# Designing a nanobody against a Phytophthora ramorum phosphatase

The target is a protein-tyrosine-phosphatase from Phytophthora ramorum.

Target sequence: DVVSGLFIGSYGAANNFEALKQAEITHVLCVSPSLSLKYPEEFTYLRLEVADLSSVKISVFFGEALSFIDSALSAGGKVLVHCFMGRSRSATIVLAYLIARHALTLSDALRELRRVRPQAQPNTGFYKELVAFETATQG

Starting nanobody, numbered sequentially along the chain: QVQLVESGGGLVQAGGSLRLSCAASGITIKDILMAWYRQDPGKQRALVARITAFGYTKYDDSVKGRFTISRDNAKNTVHLQMNSLKPEDTAVYYCNADDLPLNLNYWGQGTQVTVSS

A model of the two together, with the target as the first chain:
């Protein structure tokens, strides 16, 4: 877990049914325009149609993403946030969550995320969006 | 029923120390932003120190180097070590739990700290 009940992973993790059940995942947030949602009868899904391109304004999806995570955790559920590699898109969403819901700076959020996902690296455009989000949320 | 109970306040001479404790029940503080605030008569509560679930701390400039906030998740408690106390530190101190993910905010009843010159 990045925090209690919140997980980050790749498309491979999202397709590993037994690992998802063993981790007690209830909700899956897919941050990709094209990846299959493999187990719709078993998990509650949200797809955010985001390409991993620095020109994409991923911040327009933060509200929807954070609300999905909030709803899942408040219901006692657990959330996997994933994209294809688990490196940029999903990392960006998880970082936004840590900033807004755990009062971390972007720098501290990235440090904590990398403890469980060392390859976490938002693309340069997403990083810029996170800097703006930090300023807007923390003043 | 969530309850935050502060203890450790009292009267102390300037230059002395106090250790405030906040015992939480009805919630588990592991993932919660915890803080100490102070309130002077006729004023709004002001942040003194806060500590994230990850252990990152922030302090009001007036207490940096003198006060230390800490958490003990196993005992479900938060502490404020107050060293080199000054008469200006005299106030009611409140424990605060801010569960930002669930948008839930809790306060203790406060403990008086009085620093005599």
């Amino acid at each position: 877990d990045v925090v209690s009940g919140l997980f980050i992973g790749s498309y491979g993790a999202a397709n590993n049914f037994e690992a998802l059940k063993q981790a007690e995942i209830t909700h899956v947030l897919c941050v990709s325009p094209s990846l299959s949602l493999k187990y719709p009868e078993e998990f509650t899904y949200l797809r955010l149609e985001v390409a991993d391109l620095s020109s994409v304004k991923i911040s327009v999806f933060f509200g929807e993403a954070l609300s999905f995570i909030d709803s899942a955790l408040s219901a006692g559920g657990k959330v996997l946030v994933h994209c294809f590699m688990g490196r940029s898109r999903s990392a960006t969403i998880v970082l936004a969550y840590l900033i807004a819901r755990h009062a971390l700076t972007l720098s501290d959020a990235l440090r904590e995320l990398r403890r469980v996902r060392p390859q976490a690296q938002p693309n340069t455009g997403f990083y810029k969006e996170l800097v703006a989000f930090e300023t807007a949320t923390q003043g | 029923q969530v309850q935050l109970v502060e203890s450790g306040g009292g009267l102390v001479q300037a230059g002395g120390s106090l250790r405030l404790s906040c015992a939480a029940s009805g919630i588990t503080i592991k993932d919660i932003l915890m803080a100490w605030y102070r309130q002077d008569p006729g004023k709004q509560r002001a942040l003194v120190a806060r500590i994230t679930a990850f252990g990152y701390t922030k302090y009001d400039d007036s207490v940096k180097g003198r006060f230390t906030i800490s958490r003990d998740n196993a005992k479900n408690t938060v502490h404020l070590q107050m060293n080199s106390l000054k008469p200006e530190d005299t106030a009611v101190y409140y424990c605060n739990a801010d569960d930002l993910p669930l948008n839930l905010n809790y306060w203790g009843q406060g403990t008086q700290v009085t620093v005599s010159s």

All structures and outcomes here are computed rather than measured, with each effect coming from a comparison of how predicted interfaces score.

## 1. P101R

P101R gives a better predicted binder than the starting design. In the nanobody's CDR3, Pro101 rests against a target residue that shares its number, Arg101. The new arginine keeps that contact and also reaches the target's Tyr97. Pairing two arginines may look unpromising, but their flat ends can stack, and the extra reach probably covers more of this helix. The variant becomes the running best.

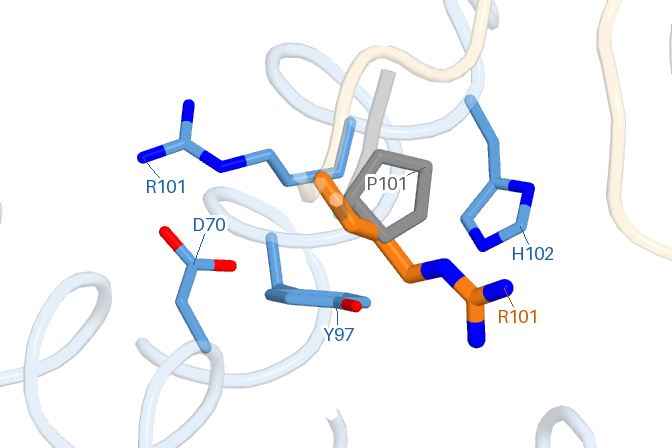
P101R near target Asp70, Tyr97, Arg101 and His102, with the old side chain in gray, the new one in orange and target residues in blue. In every panel, a dashed line is a polar contact in that particular model; the text follows the consensus of the predictions, so the two can differ.

## 2. Y56A

Y56A scores far below the running best. Tyr56, in CDR2, lies across the target's Leu104, Asp108 and Glu112 and hydrogen-bonds to Glu112. Alanine offers neither the ring nor the hydroxyl, and the model can no longer place the nanobody reliably, which suggests that this tyrosine is an anchor.

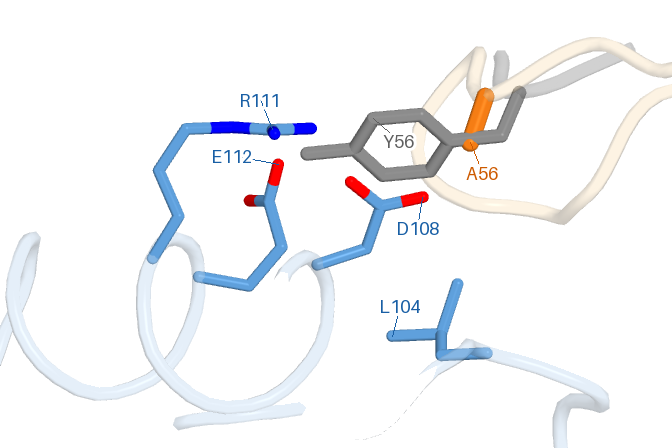
Y56A beside target Leu104, Asp108, Arg111 and Glu112.

## 3. R101L

The predicted effect of R101L is negative. The nanobody's arginine meets target Tyr97 and Arg101, whereas leucine leaves both and touches Asp70. A shorter, purely hydrophobic side chain has little to offer a carboxylate, so arginine's length and polar tip seem the better fit.

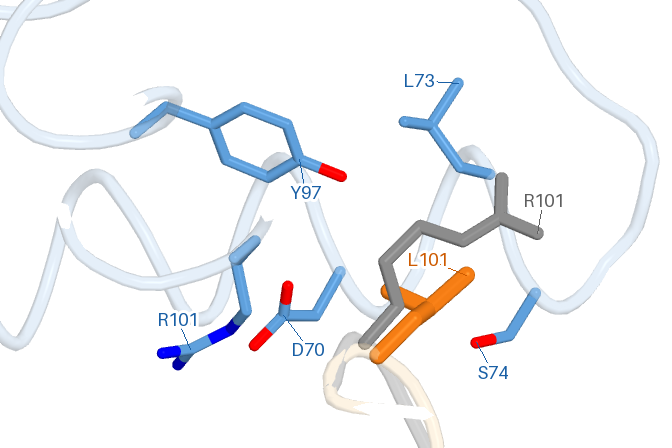
R101L among target Asp70, Leu73, Ser74, Tyr97 and Arg101.

## 4. L33I/Y56E/L100K/R101W

In silico, L33I/Y56E/L100K/R101W underperforms by a wide margin. Before the change, CDR1's Leu33 grazes target Ala103, CDR3's Leu100 sits against target Arg101 and His102, and the nanobody's Tyr56 and Arg101 make the contacts described above. Afterwards, no dependable binding mode emerges. Glu56 would face the target's acidic Asp108 and Glu112, and Lys100 its basic Arg101. Either could repel, but the blame cannot be divided among the mutations.

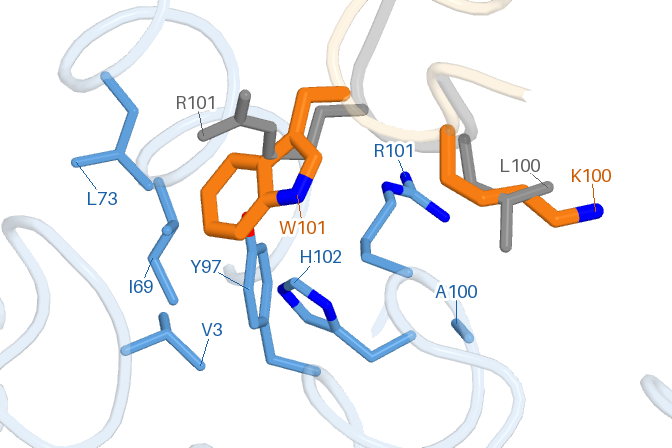
R101W and L100K, laid onto the earlier design's pose, near target Leu73, Tyr97, Arg101 and His102.

## 5. R50Y

R50Y is a much poorer predicted binder. Arg50 in CDR2 only brushes the target's Ala103, yet with tyrosine there the nanobody's placement becomes uncertain. So light a contact does not explain so large a loss. The arginine may help support the neighboring binding loops.

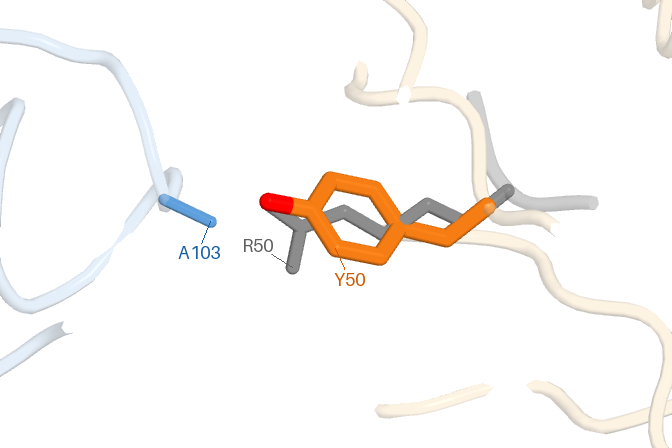
R50Y next to target Ala103.

## 6. R101Y

With R101Y, the design scores well below the running best. The arginine's contacts with target Tyr97 and Arg101 give way to a complex the model cannot settle on. Tyrosine is also large and polar at its tip, so those traits alone appear insufficient. Arginine's flexibility or charge may be what suits this site.

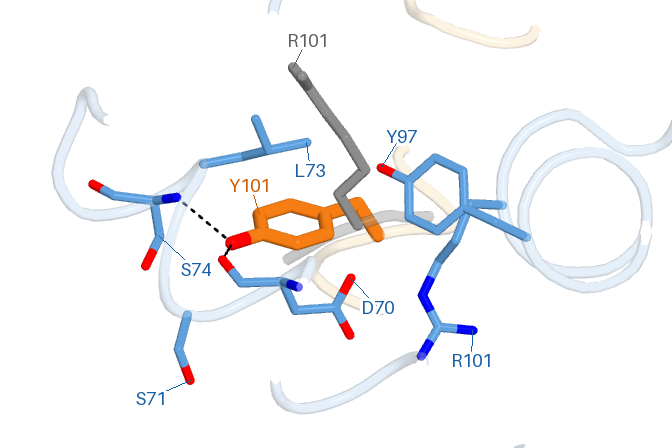
R101Y with target Asp70, Leu73, Ser74, Tyr97 and Arg101.

## 7. L100H

L100H underperforms in silico. The nanobody's Leu100 nestles against target Arg101 and His102. Histidine keeps the Arg101 contact and adds a hydrogen bond to the backbone of target Ala100, but loses His102. The new bond apparently does not repay the loss of leucine's nonpolar fit.

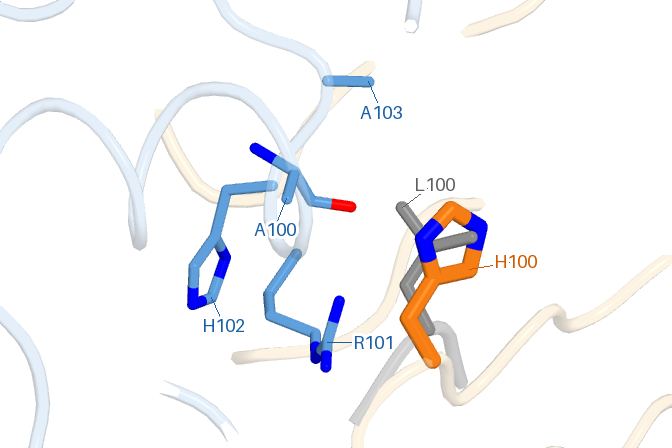
L100H beside target Ala100, Arg101, His102 and Ala103.

## 8. K30R

K30R scores about level with the running best, which stays in place. Lys30 in CDR1 hydrogen-bonds to Ser4, in a loop near the start of the target chain, while arginine finds no lasting partner. That bond probably contributes little, as is common for exposed bonds that compete with water.

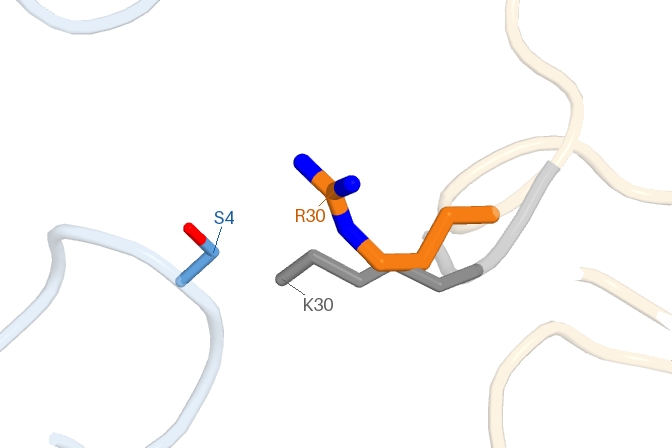
K30R near target Ser4.

## 9. L33F

The predicted effect of L33F is strongly negative. Leu33 makes only a glancing contact with target Ala103, and phenylalanine leaves the nanobody without a well-defined position on the target. The ring may be too bulky for this spot, crowding either the target loop or the nanobody's own side chains.

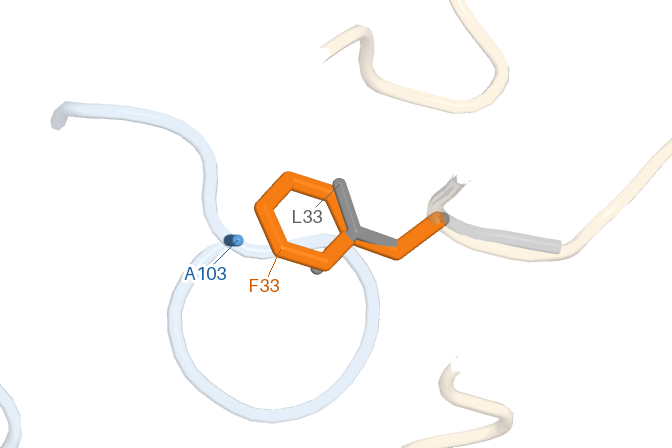
L33F next to target Ala103.

## 10. T28S/Y56S/T57P/L100K

T28S/Y56S/T57P/L100K scores far below the running best. Thr28 in CDR1 and Thr57 in CDR2 have no consistent target partners, but Tyr56 and Leu100 both belong to the interface, and the variant yields no trustworthy complex. Losing those side chains is a plausible cause, though proline at 57 could also distort the CDR2 backbone.

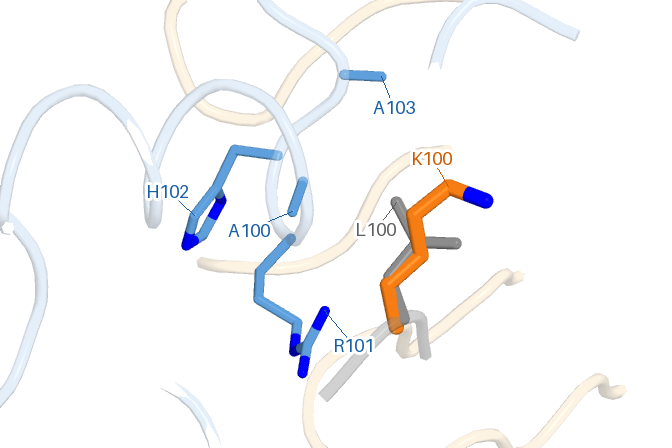
L100K near target Ala100, Arg101, His102 and Ala103.

## 11. T28S/Y56S/K58R/L104V

T28S/Y56S/K58R/L104V is a poorer predicted binder. Ser56 hydrogen-bonds to target Asp108 but gives up tyrosine's contacts with target Leu104 and Glu112. Arg58 in CDR2 skims target Thr105 and Gln138, which lysine did not, while the nanobody's positions 28 and 104 stay out of contact. A complex can thus still be modelled without the ring at 56, but the small new contacts do not seem to replace it.

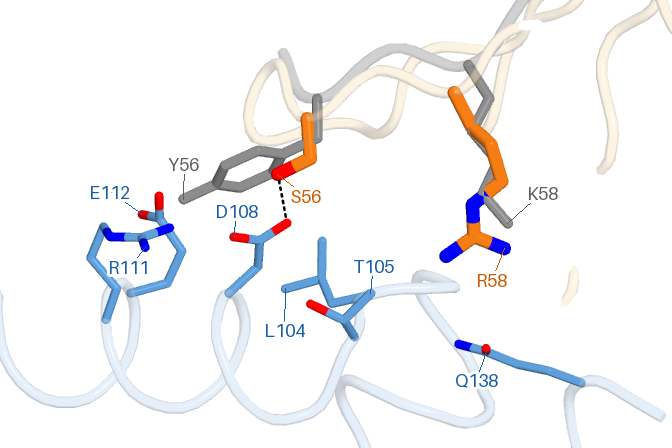
Y56S and K58R with target Leu104, Thr105, Asp108, Glu112 and Gln138.

## 12. R50M/T52F/F54V/Y56W

R50M/T52F/F54V/Y56W underperforms heavily in silico. All these mutations fall in CDR2, where Thr52 touches target Leu104 and Phe54 sits among target Val3, Leu98, His102, Leu104 and Glu112. The variant has no convincing docked position. Valine would underfill that largely hydrophobic pocket, and larger rings at 52 and 56 could crowd its rim. Arg50 is lost too, so no single cause stands out.

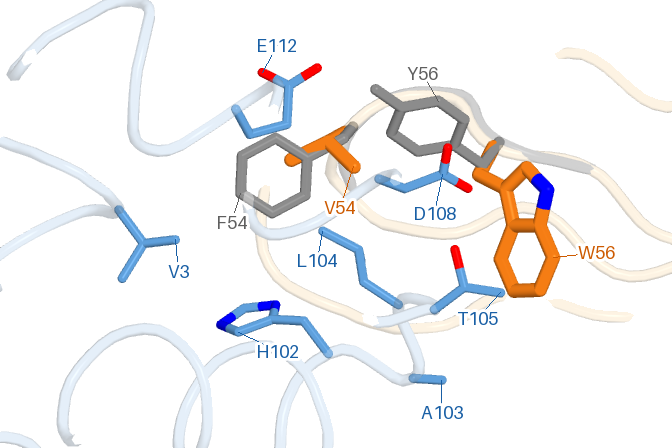
F54V and Y56W, laid onto the earlier design's pose, near target Val3, His102, Leu104, Asp108 and Glu112.

## 13. Y56F

Y56F scores below the running best. Phenylalanine still covers target Leu104, Asp108 and Glu112, and touches Arg111 as well, but it cannot hydrogen-bond to Glu112. The loss is smaller than with alanine, which suggests that both parts of tyrosine count: the ring for covering the surface and the hydroxyl for pairing with the carboxylate.

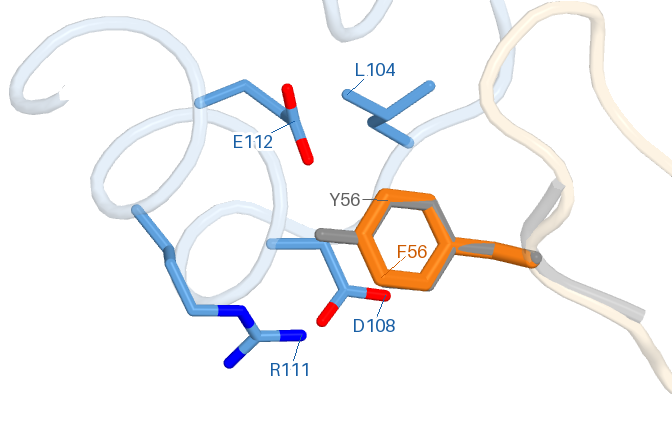
Y56F against target Leu104, Asp108, Arg111 and Glu112.

## 14. D31G/R50S/Y56F/L100K

For D31G/R50S/Y56F/L100K, the predicted effect is large and negative. Asp31 in CDR1 lightly touches target Ser4 and His102, and the other positions contact the target as before. Once they are mutated, the model loses track of where the nanobody sits. Y56F alone costs less, so the other mutations probably add to the damage, in unknown shares.

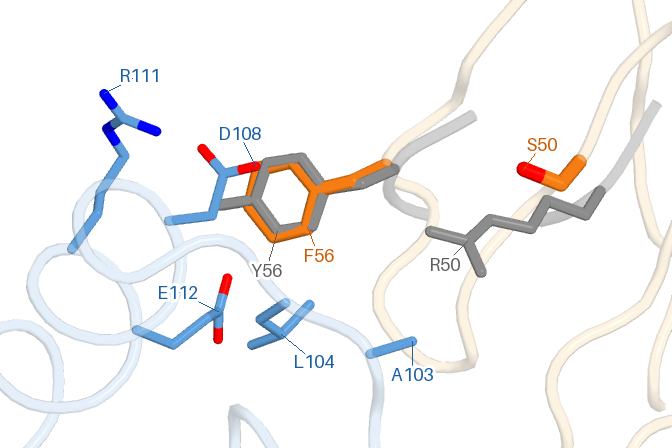
Y56F and R50S near target Ala103, Leu104, Asp108, Arg111 and Glu112.

## 15. L100S

L100S makes a poorer predicted binder. Serine trades leucine's fit against target Arg101 and His102 for a hydrogen bond to the backbone of that arginine. Elsewhere, the nanobody's Asp31 gains a hydrogen bond to target Ser4, and its Leu102 settles against target Ser74. As with histidine, new polar contacts do not appear to make up for a nonpolar side chain at 100.

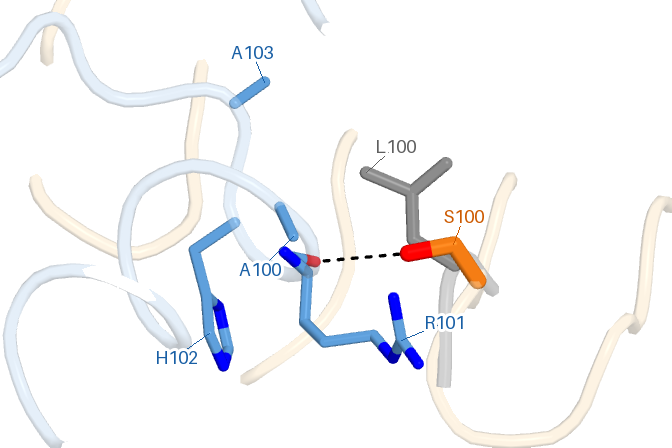
L100S beside target Ala100, Arg101, His102 and Ala103.

## 16. L102R

L102R outperforms the running best in silico and takes its place. Leucine and arginine at this CDR3 position both just graze target Ser74, so the difference shows up next door. The nanobody's Arg101 now hydrogen-bonds to Ser74 and lies against target Asp70 and Leu73, in place of target Tyr97 and Arg101. The gain may therefore be indirect, with the loop shifting to put that arginine beside an acidic residue.

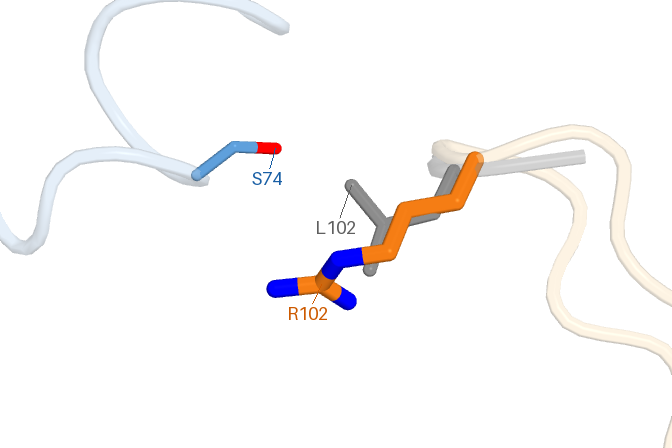
L102R next to target Ser74.

## 17. F54G/Y56A/L100F/R101K

F54G/Y56A/L100F/R101K scores far below the new running best. It strips both aromatic side chains from CDR2. It also replaces Leu100, which now reaches target Ala103 too, and the arginine bonded to target Ser74. No reliable complex is predicted. Y56A was very costly alone in an earlier design, so this result says little about phenylalanine at 100 or lysine at 101.

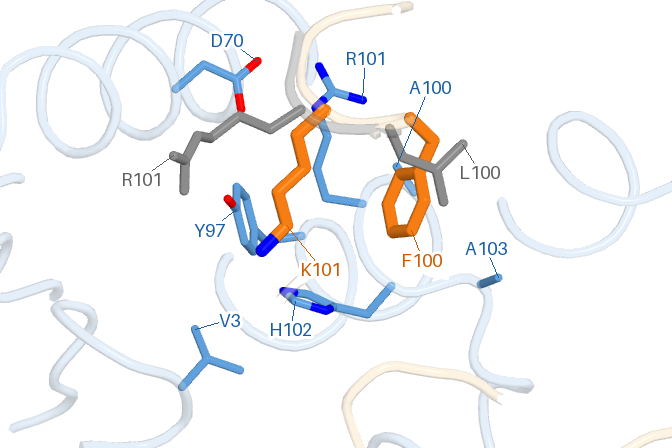
L100F and R101K, laid onto the earlier design's pose, near target Asp70, Tyr97, Arg101, His102 and Ala103.

## 18. D98N/N103R/L104V/N105Q

D98N/N103R/L104V/N105Q is a better predicted binder and becomes the running best. None of these CDR3 positions holds a persistent target contact beforehand, and Asn98, Val104 and Gln105 make none afterwards. Arg103 comes near the target's Arg101, a pairing of positive charges that would normally be unfavorable. The contacts do not explain the gain. A change in the loop's shape is possible, but no one mutation can be credited.

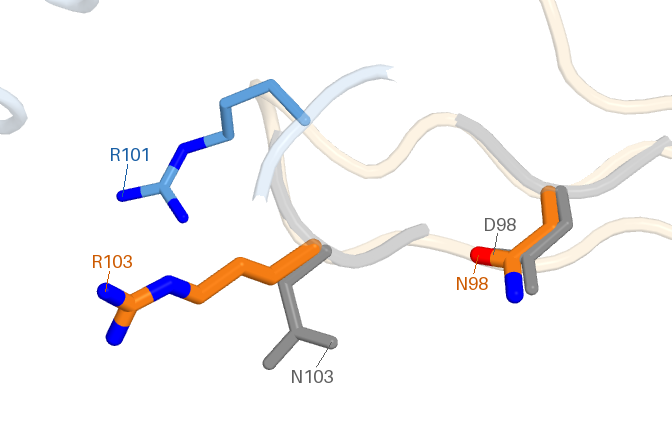
N103R and D98N near target Arg101.

## The final design

The best design overall carries D98N/P101R/L102R/N103R/L104V/N105Q, all in CDR3. It scores far above the start, although its predicted interface is only moderately confident and real binding is untested.

Final sequence: QVQLVESGGGLVQAGGSLRLSCAASGITIKDILMAWYRQDPGKQRALVARITAFGYTKYDDSVKGRFTISRDNAKNTVHLQMNSLKPEDTAVYYCNANDLRRRVQYWGQGTQVTVSS

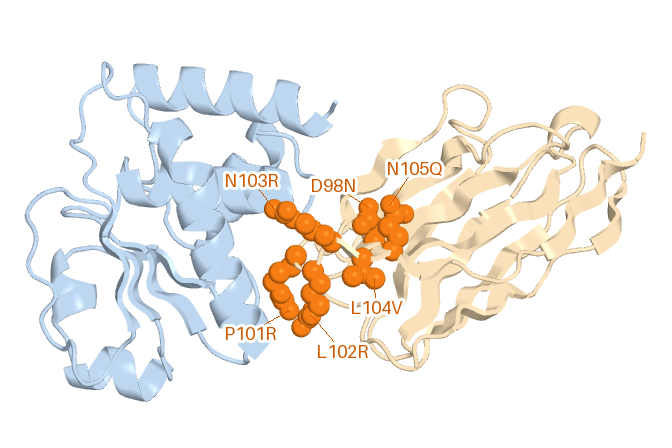
The final complex, with the target in pale blue, the nanobody in pale orange and the side chains that differ from the start as orange spheres.

## What this target wants

The predictions favor an aromatic anchor in CDR2. Tyr56 has the clearest support, with its ring over the target's Leu104 and Asp108 and its hydroxyl bonded to Glu112. Phe54 fills the pocket around target Val3, Leu98, His102 and Leu104, with small Thr52 alongside, though neither was mutated alone.

In CDR3, they favor nonpolar leucine at 100, against target Arg101, His102 and Ala103, and a long, flexible arginine at 101, reaching target Asp70, Leu73 and Ser74. Arginine at 102 seems to help through its neighbor, while the mutations at 98 and 103 to 105 are supported only as a set.

The predictions argue against removing the ring or hydroxyl at 56, trading Leu100 for histidine or serine, and putting leucine or tyrosine at 101. They also disfavor the aromatic replacements tried at Leu33 and Arg50, near target Ala103, where residues with only light contacts prove costly to change.